Two Binder Helices Against a Photobacterium Globin: A Walk Through the Variants

The target is a globin from Photobacterium, a member of a family of mostly helical proteins that typically hold a heme. The binder is a minibinder of 75 residues.

Target sequence: MDTQEVFNNSYQRCLRDPQFFYTFYDIFWQKDDKFRQMFANTDMSKQIKMLKLSIVMLMLSTTSKESRELFNNYAERHGPGGLNVAPLDFDIWLDSLLETVAQTDPLYNDNIDTAWRHCFANGLAMMKAACDAKTAHRPLYEI

Starting design: MDEEEEEEFESEEDYLMYYLMREILKILLKLIAKAKKNGSHEKNHYISAYKRLKRVFPNEEFKALADRIDKIIAQ

Predicted starting complex, target first:
Amino acid sequence: MDTQEVFNNSYQRCLRDPQFFYTFYDIFWQKDDKFRQMFANTDMSKQIKMLKLSIVMLMLSTTSKESRELFNNYAERHGPGGLNVAPLDFDIWLDSLLETVAQTDPLYNDNIDTAWRHCFANGLAMMKAACDAKTAHRPLYEI
Amino acid sequence: MDEEEEEEFESEEDYLMYYLMREILKILLKLIAKAKKNGSHEKNHYISAYKRLKRVFPNEEFKALADRIDKIIAQ
């Protein structure tokens, strides 16, 4: 069973739990209070829809040039300038997601963990690169 | 940019969600069509992504794109 199929089967099992995304945000917000504050004025039903959309974009970012370009535009719009997010925050985000999978998927194992991480690797690298470009401290004289 | 004055902040977020949904559906249409023609280790991955996305926005604004994708899947 290939990596994409392992991921899709796990995600489908997770989606049977209506609390899956609420559990994710509870775990994510517990990592640092700044994450909770980022969502203080957020309609969480809309945010969960955006998260589902982001998961699709992350999955597709490894498979097509067009989806990578769309994802770059999204990352620039929702990167550090708009969301006050550091590169390490994306690692915490992914770890929180995998903790949620571990609590939710009754078949969870290291192979499933690897499949989820593989499916998001390129998209998260692109998000971190967009974040670094906007928040990097470089001397003006090196331009 | 959404120019509605009543809910500027929420309207901008709603616009972004509609824009991303539309663009992802266009990408999925192309990927599913290509994967079906080429034989298809990846077609199920794209079909799964499409079905999940369809549940996020099950409304009329995307019906034409969704109908085209559904037709290709059914072939």

The starting design lays two helices on the target. Along helix 1, Leu16, Met17, Leu20, Ile24, Ile27, Leu28 and Leu31 face a largely greasy surface that includes the target's Met50, Leu53, Met57, Leu60, Leu70 and Tyr74, and Asp14 forms a salt bridge with the target's Lys46. On helix 2, His45 and Arg52 reach the target's first helix around Gln4, Asn8 and Tyr11, while Tyr46, Leu53 and Val56 lie over the target's Leu60, Leu53, Lys49 and Lys52.

No binding has been measured here: every structure and every outcome below comes from computation. Each variant is built on the running best, meaning the best design so far, and replaces it only if it is predicted to bind better.

The first variant pairs glutamate 23 to aspartate with leucine 53 to phenylalanine. In the starting design, Glu23 lies on the target's Leu70, and the binder's Leu53 meets the target's own Leu53. Within the binder, this paired change is predicted to decrease affinity for the target. Asp23 keeps its contact with Leu70, while Phe53 moves to the target's Val56. The larger ring may fit this spot poorly, but the shortened acid could also be to blame.

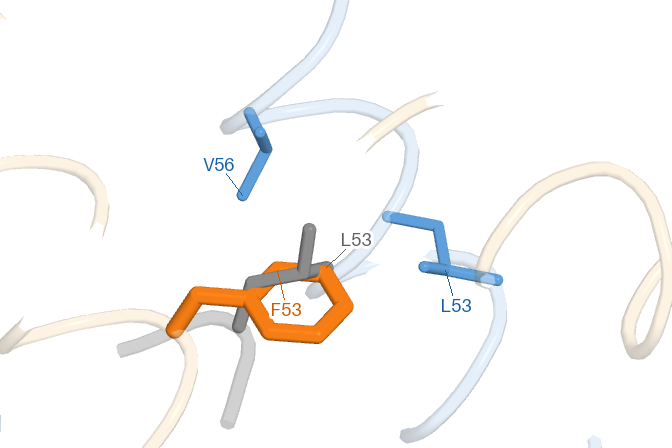
Leucine 53 (gray) to phenylalanine (orange) on the binder, near the target's Leu53 and Val56 (blue). The close-ups each come from a single predicted structure, whose polar contacts are dashed; the text counts only contacts that most of the models share.

The next variant swaps methionine 17 to alanine and arginine 52 to lysine. Met17 rests on the target's Met50; Arg52 hydrogen-bonds to Asn8, both side chain and backbone, and lies against Tyr11. Predicted affinity after the two swaps stands level with that of the running best. Ala17 now touches the target's Lys49, and Lys52 trades Asn8 for a hydrogen bond to Gln12 while lying on Tyr11 and Leu15. Lysine keeps the positive charge, which may be why it serves about as well.

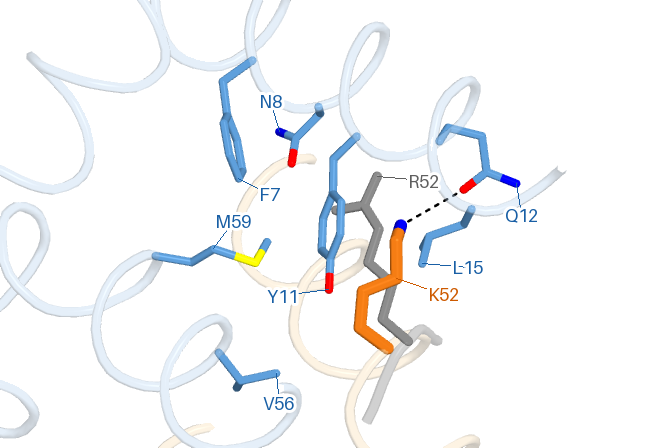
Arginine 52 to lysine on the binder, near the target's Asn8, Tyr11, Gln12 and Leu15.

Now isoleucine 27 becomes phenylalanine and valine 56 becomes glutamate. Ile27 sits against the target's Glu66, Ser67 and Leu70, and Val56 covers Lys49 and Lys52. The computed verdict on this variant is detrimental. Phe27 touches the same three residues as before, and Glu56 even gains a salt bridge with the target's Lys52. The listed contacts don't explain the loss, a reminder that an added salt bridge need not mean tighter predicted binding.

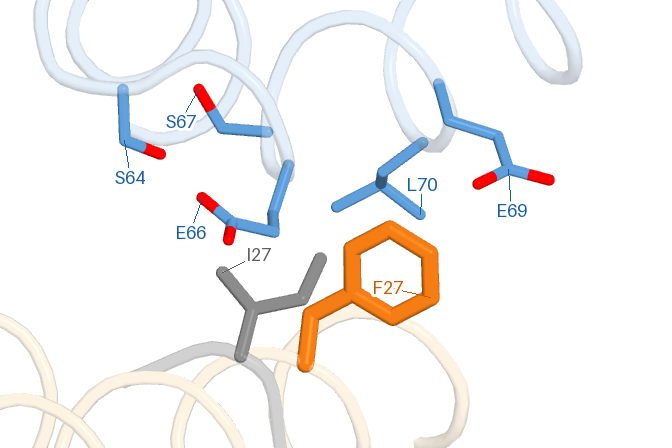
Isoleucine 27 to phenylalanine on the binder, near the target's Ser64, Glu66, Ser67 and Leu70.

Another variant combines glutamate 23 to glutamine with tyrosine 46 to alanine. Glu23 rests on the target's Leu70, Tyr46 on Leu60. Modeling suggests that, with both swaps, the binder loses affinity for the target. Gln23 still reaches Leu70, but Ala46 makes no lasting contact, and Arg52 drops a hydrogen bond to Asn8. Losing the tyrosine's bulk may contribute, though the pair can't be separated here.

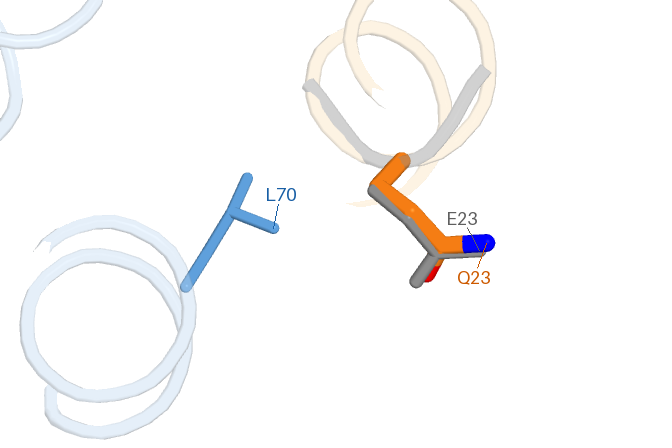
Glutamate 23 to glutamine on the binder, near the target's Leu70.

The following variant carries isoleucine 24 to phenylalanine and leucine 31 to isoleucine. Ile24 packs between the target's Leu53 and Met57, and Leu31 covers Ser64. I'd call this pair neutral for binding the target, as far as the model can tell. Phe24 shifts to Met57, Leu60 and Leu70, and Ile31 only grazes Leu60, Ser64 and Glu66. Arg52 loses its hydrogen bonds to Asn8 as well. Both new side chains remain hydrophobic, which probably helps the surface tolerate them.

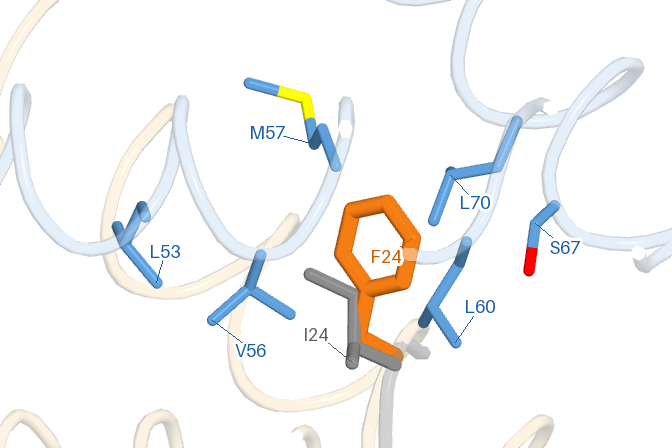
Isoleucine 24 to phenylalanine on the binder, near the target's Leu53, Met57, Leu60 and Leu70.

Position 24 is tried again, isoleucine to valine, alongside tyrosine 46 to serine. The old residues are those just described: Ile24 on the target's Leu53 and Met57, Tyr46 on Leu60. Placed in the running best, these swaps are predicted to leave binding to the target where it was. Val24 keeps both contacts, as a slightly smaller greasy side chain might. Ser46 loses touch with the target, so the contact between Tyr46 and Leu60 seems dispensable, at least in this pairing.

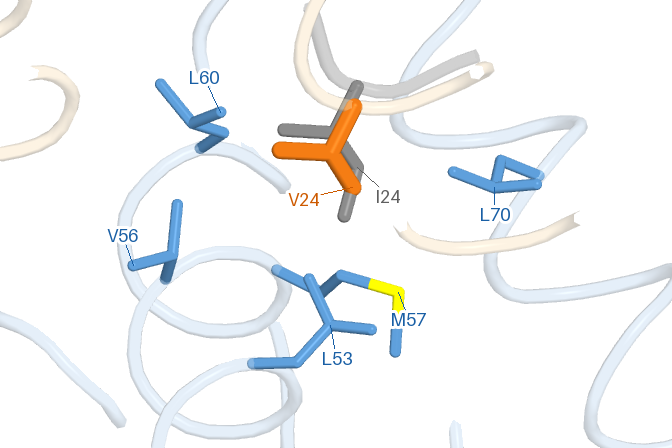
Isoleucine 24 to valine on the binder, near the target's Leu53 and Met57.

Next come methionine 17 to glutamate and phenylalanine 57 to isoleucine. Met17 lies on the target's Met50; Phe57, in the loop after helix 2, only brushes Leu53. Within the binder, this double change is predicted to decrease affinity for the target. Glu17 touches Lys49 and Met50 and forms a salt bridge with Lys49, while Ile57 touches nothing steadily. A charge set beside the greasy Met50 may cost more than the salt bridge returns, although the swap at 57 could share the blame.

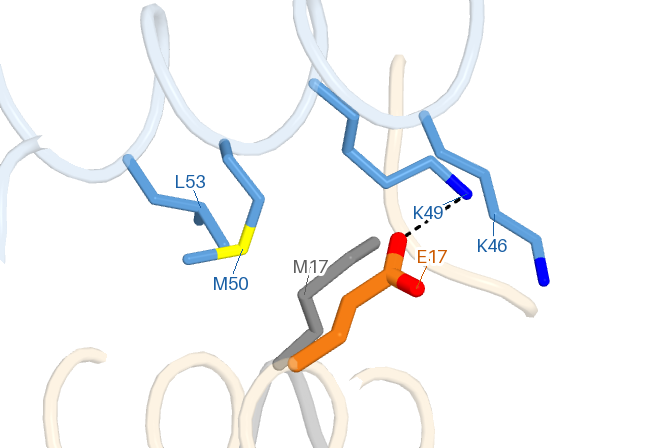
Methionine 17 to glutamate on the binder, near the target's Lys46, Lys49, Met50 and Leu53.

This variant turns leucine 53 to proline and phenylalanine 57 to leucine. Before the swaps, both residues meet the target's Leu53, Phe57 only lightly. Predicted affinity afterwards stands far below that of the running best, and the model can no longer place the binder with confidence, so there are no new contacts to interpret. Proline fits poorly inside a helix, and that is the likeliest reason, though the pair was not tested separately.

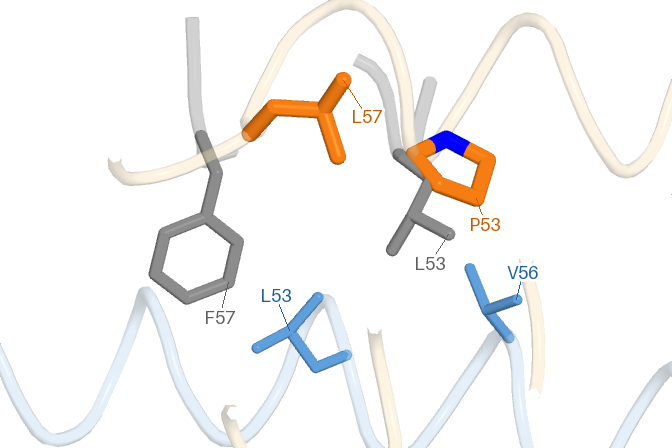
Leucine 53 to proline and phenylalanine 57 to leucine on the binder, near the target's Leu53 and Val56.

Aspartate 14 to serine is then joined with leucine 31 to arginine. Asp14 holds its salt bridge with the target's Lys46, and Leu31 covers Ser64. Scored by the model, the variant earns a verdict of inconsequential. Ser14 touches nothing steadily, while Arg31 forms a salt bridge with the target's Glu66. One salt bridge goes and another appears, which may roughly balance out.

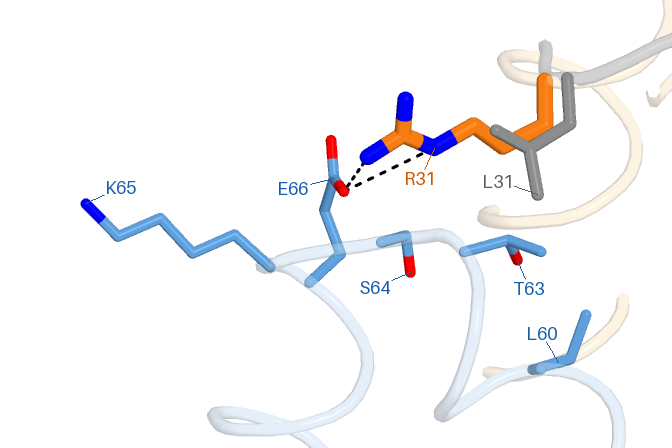
Leucine 31 to arginine on the binder, near the target's Ser64 and Glu66.

Two neighbors on helix 1 change together: leucine 28 to lysine and leucine 31 to alanine. Leu28 presses on the target's Leu60, and Leu31 on Ser64. Modeling suggests that, upon this double swap, the binder loses much of its affinity for the target, and no reliable placement remains. A lysine charge facing greasy Leu60 is a plausible cause, but the smaller Ala31 can't be ruled out.

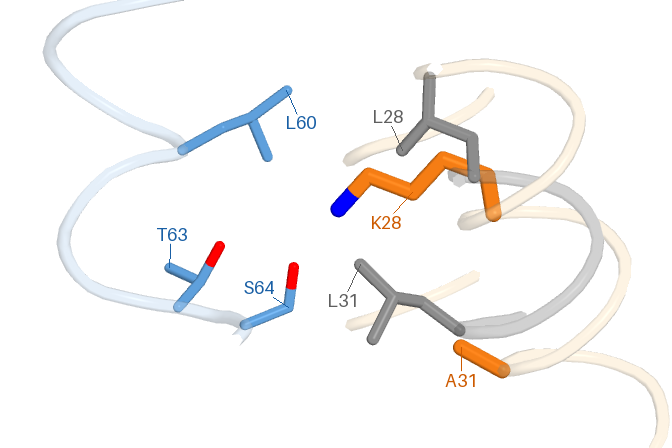
Leucine 28 to lysine and leucine 31 to alanine on the binder, near the target's Leu60, Thr63 and Ser64.

The next pair is aspartate 14 to leucine and leucine 20 to arginine. Asp14 bridges to the target's Lys46; Leu20 sits among Leu53, Met57 and Tyr74. I'd call the pair neutral for binding the target, on the model's evidence. The binder shifts on the surface: Arg20 now lies on Met50 and Tyr141, and Leu14 has no lasting contact. Because the whole placement moves, this says little about whether arginine suits the original spot.

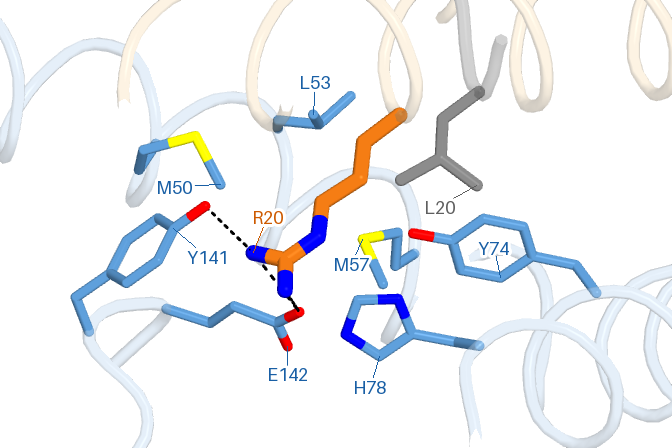
Leucine 20 to arginine on the binder, near the target's Met50, Leu53, Met57, Tyr74 and Tyr141.

Methionine 17 to isoleucine now comes with serine 48 to phenylalanine. Met17 rests on the target's Met50, and Ser48, on helix 2, barely reaches Asn8. When placed in the running best, the two swaps are predicted to shift binding to the target favorably. Ile17 contacts Lys46, Lys49, Met50 and Leu53, and Phe48 covers Asn8, Tyr11, Gln12 and Met59. Arg52 gives up its hydrogen bonds to Asn8. The added hydrophobic contact likely outweighs that, but the swaps can't be credited separately. Both are carried forward, and this variant becomes the running best.

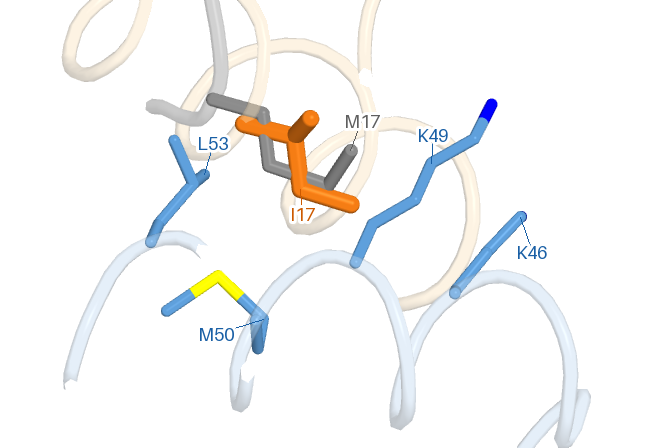
Methionine 17 to isoleucine on the binder, near the target's Lys46, Lys49, Met50 and Leu53.

On this new background, glutamate 10 becomes methionine and alanine 49 becomes proline. Glu10 makes no steady contact; Ala49 touches the target's Met59. Within the binder, the double change is predicted to decrease affinity for the target. Met10 still touches nothing, and Pro49 meets Met59 and Leu60. Elsewhere, His45 loses its contact with Phe7 and its hydrogen bond to Asn8, and Glu42 loses its hydrogen bond to Gln4. A proline within helix 2 may be what disturbs these neighbors.

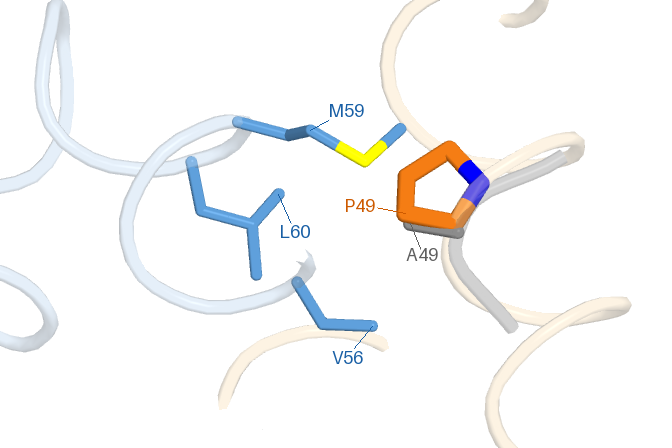
Alanine 49 to proline on the binder, near the target's Met59 and Leu60.

The next variant has leucine 28 to phenylalanine and phenylalanine 48 to tryptophan. Leu28 lies on the target's Leu60, and Phe48 spans Asn8, Tyr11, Gln12 and Met59. Predicted affinity after these swaps stands far below that of the running best. Phe28 touches Val56 and Leu60; Trp48 keeps Asn8 and Met59 and hydrogen-bonds to Gln12. Both side chains have grown, so crowding is a possible reason, but this variant alone can't say where.

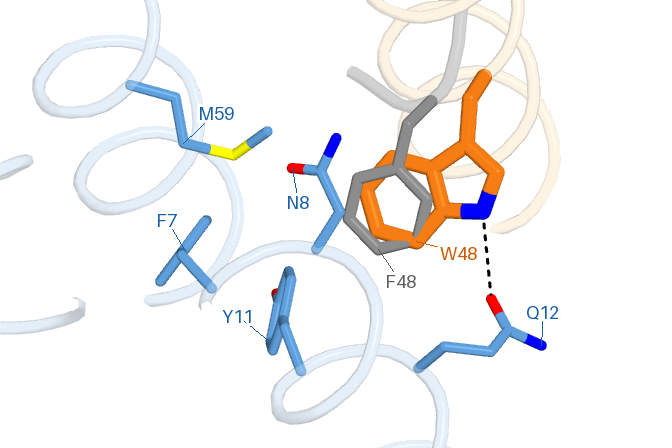
Phenylalanine 48 to tryptophan on the binder, near the target's Asn8, Tyr11, Gln12 and Met59.

Glutamate 42 to aspartate is paired with arginine 52 to tyrosine. Glu42 hydrogen-bonds to the target's Gln4, and Arg52 now lies on Tyr11 and Leu15. The computed verdict is inconsequential. Asp42 keeps the hydrogen bond; Tyr52 keeps Tyr11 and Leu15, adds a hydrogen bond to Tyr11, and also reaches Lys52 and Val56. The extra contacts bring no predicted gain, so contact alone is a poor guide here.

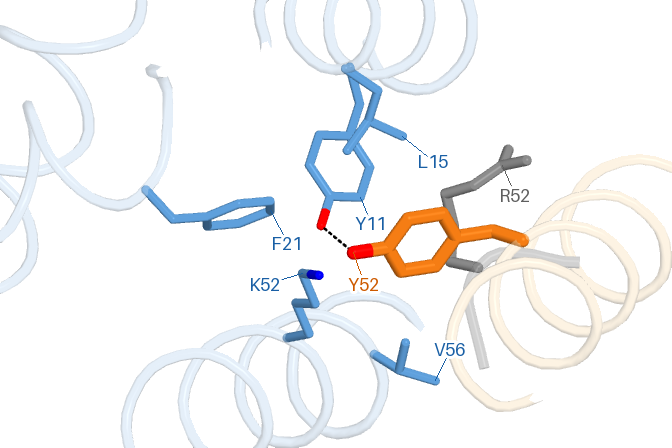
Arginine 52 to tyrosine on the binder, near the target's Tyr11, Leu15, Lys52 and Val56.

Phenylalanine 48 to tryptophan returns, this time with leucine 28 to alanine. As before, Phe48 spans Asn8, Tyr11, Gln12 and Met59, and Leu28 lies on Leu60. Modeling suggests that, upon these swaps, the binder retains its affinity for the target. Trp48 touches Glu5 and Asn8, and Ala28 just grazes Leu60, which Leu31 now reaches. Since the same tryptophan is tolerated here, the earlier large loss points more toward Phe28, perhaps because of its size.

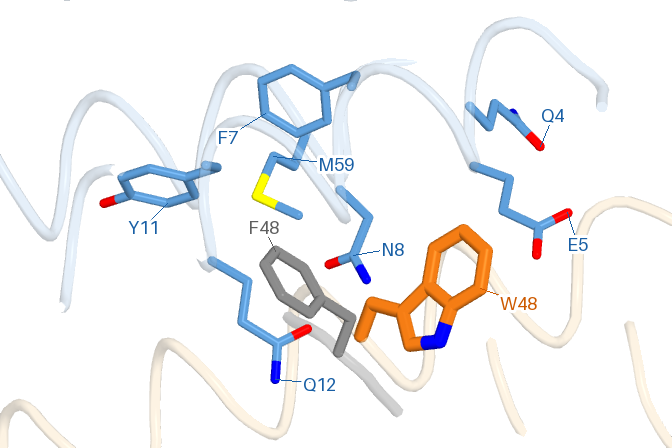
Phenylalanine 48 to tryptophan on the binder, near the target's Glu5, Asn8, Tyr11, Gln12 and Met59.

Next, aspartate 14 becomes arginine and leucine 53 becomes valine. Asp14 has its salt bridge with the target's Lys46, while the binder's Leu53 only skims the target's Leu53 and Val56. I'd call this pair a winner for binding the target, in prediction. Arg14 makes no steady contact, and Val53 settles on Val56. Tyr46 also gains a hydrogen bond to Thr63, but the neutral variant with Tyr52 gained that too, so it doesn't account for the improvement. A smaller side chain may suit position 53; the contacts give no clear reason for Arg14. Both swaps are kept, making this the running best.

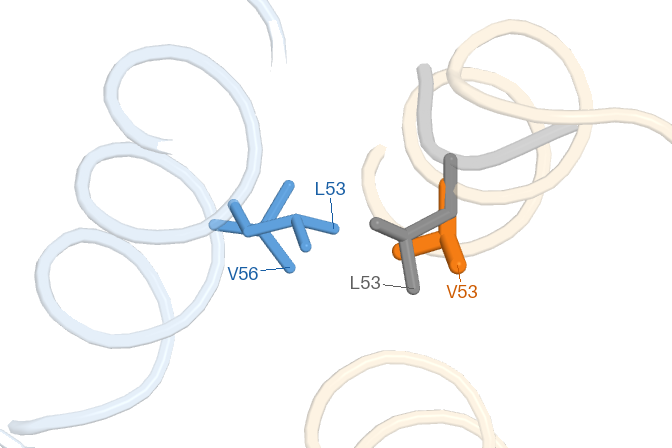
Leucine 53 to valine on the binder, near the target's Leu53 and Val56.

Leucine 31 to glutamine is now combined with arginine 52 to tyrosine. Leu31 covers the target's Ser64, and Arg52 lies on Tyr11 and Leu15. Placed in the running best, the swaps are predicted to shift binding to the target strongly and unfavorably. Tyr52 makes the same contacts as in its earlier, neutral trial, while Gln31 only grazes Ser64 and Glu66. Suspicion therefore falls on the polar Gln31, with the caution that the background has changed since.

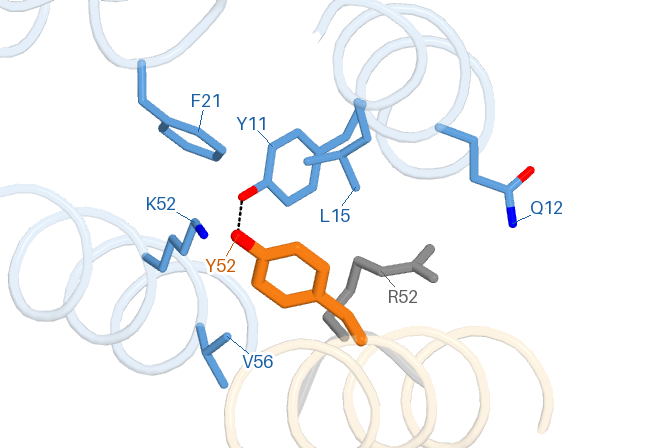
Arginine 52 to tyrosine on the binder, near the target's Tyr11, Leu15, Lys52 and Val56.

The last variant takes leucine 31 to histidine and phenylalanine 48 to glutamine. Leu31 sits on the target's Ser64, and Phe48 on Asn8, Tyr11, Gln12 and Met59. Within the binder, this change is predicted to decrease affinity for the target by a wide margin. His31 hydrogen-bonds to Glu66, but Gln48 keeps only Asn8. Arg52 regains its hydrogen bonds to Asn8, which evidently isn't enough. Losing the aromatic ring at 48 is a likely contributor, though His31 may matter too.

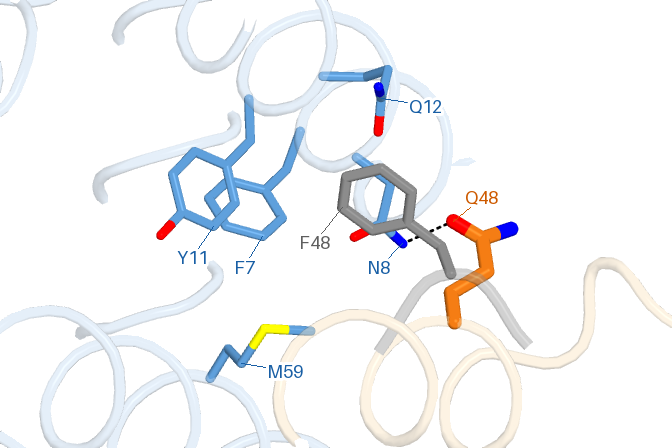
Phenylalanine 48 to glutamine on the binder, near the target's Asn8, Tyr11, Gln12 and Met59.

The overall best is therefore the variant that added Arg14 and Val53 to Ile17 and Phe48. It is predicted to bind far better than the starting design.

Final design: MDEEEEEEFESEERYLIYYLMREILKILLKLIAKAKKNGSHEKNHYIFAYKRVKRVFPNEEFKALADRIDKIIAQ

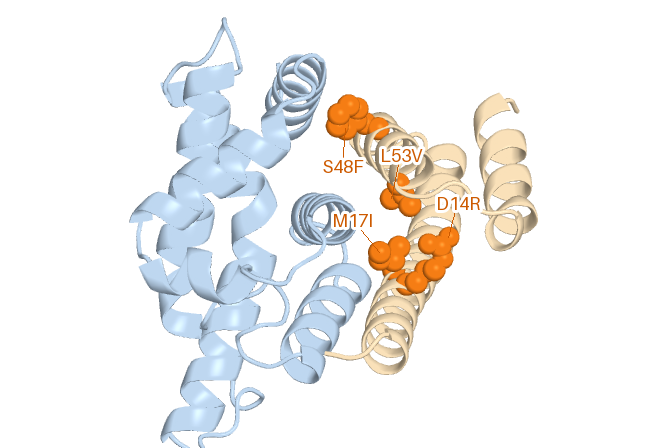
The whole final complex, with the target in pale blue, the binder in pale orange, and the side chains that differ from the start as orange spheres.

What does this target want from a binder? The predictions favor a greasy stripe along helix 1. Position 17 does best with isoleucine, tolerates alanine, and seems to suit glutamate poorly. Position 24 accepts isoleucine, valine or phenylalanine. At 28, leucine or even alanine will do, while phenylalanine and lysine both appear in variants with large losses. Leucine is the safe choice at 31: isoleucine and arginine held level, but alanine, glutamine and histidine each came with a large loss, always beside another swap.

On helix 2, position 48 favors a large aromatic side chain over the target's Asn8, Tyr11, Gln12 and Met59, with phenylalanine the best supported. Position 53 favors a small, branched valine over phenylalanine, and proline is best avoided there and at 49. Position 52 is forgiving: arginine, lysine and tyrosine can all serve.

Polar contacts deserve less faith than they invite. The salt bridge from Asp14 to the target's Lys46 can go without predicted harm, as can the hydrogen bonds from Arg52 to Asn8, and new salt bridges from Glu17 and Glu56 accompany losses. Glutamate 23 is best left alone, since both variants that changed it fared worse, though each carried a second swap. Most swaps came in pairs, so these lessons are leads to test one at a time.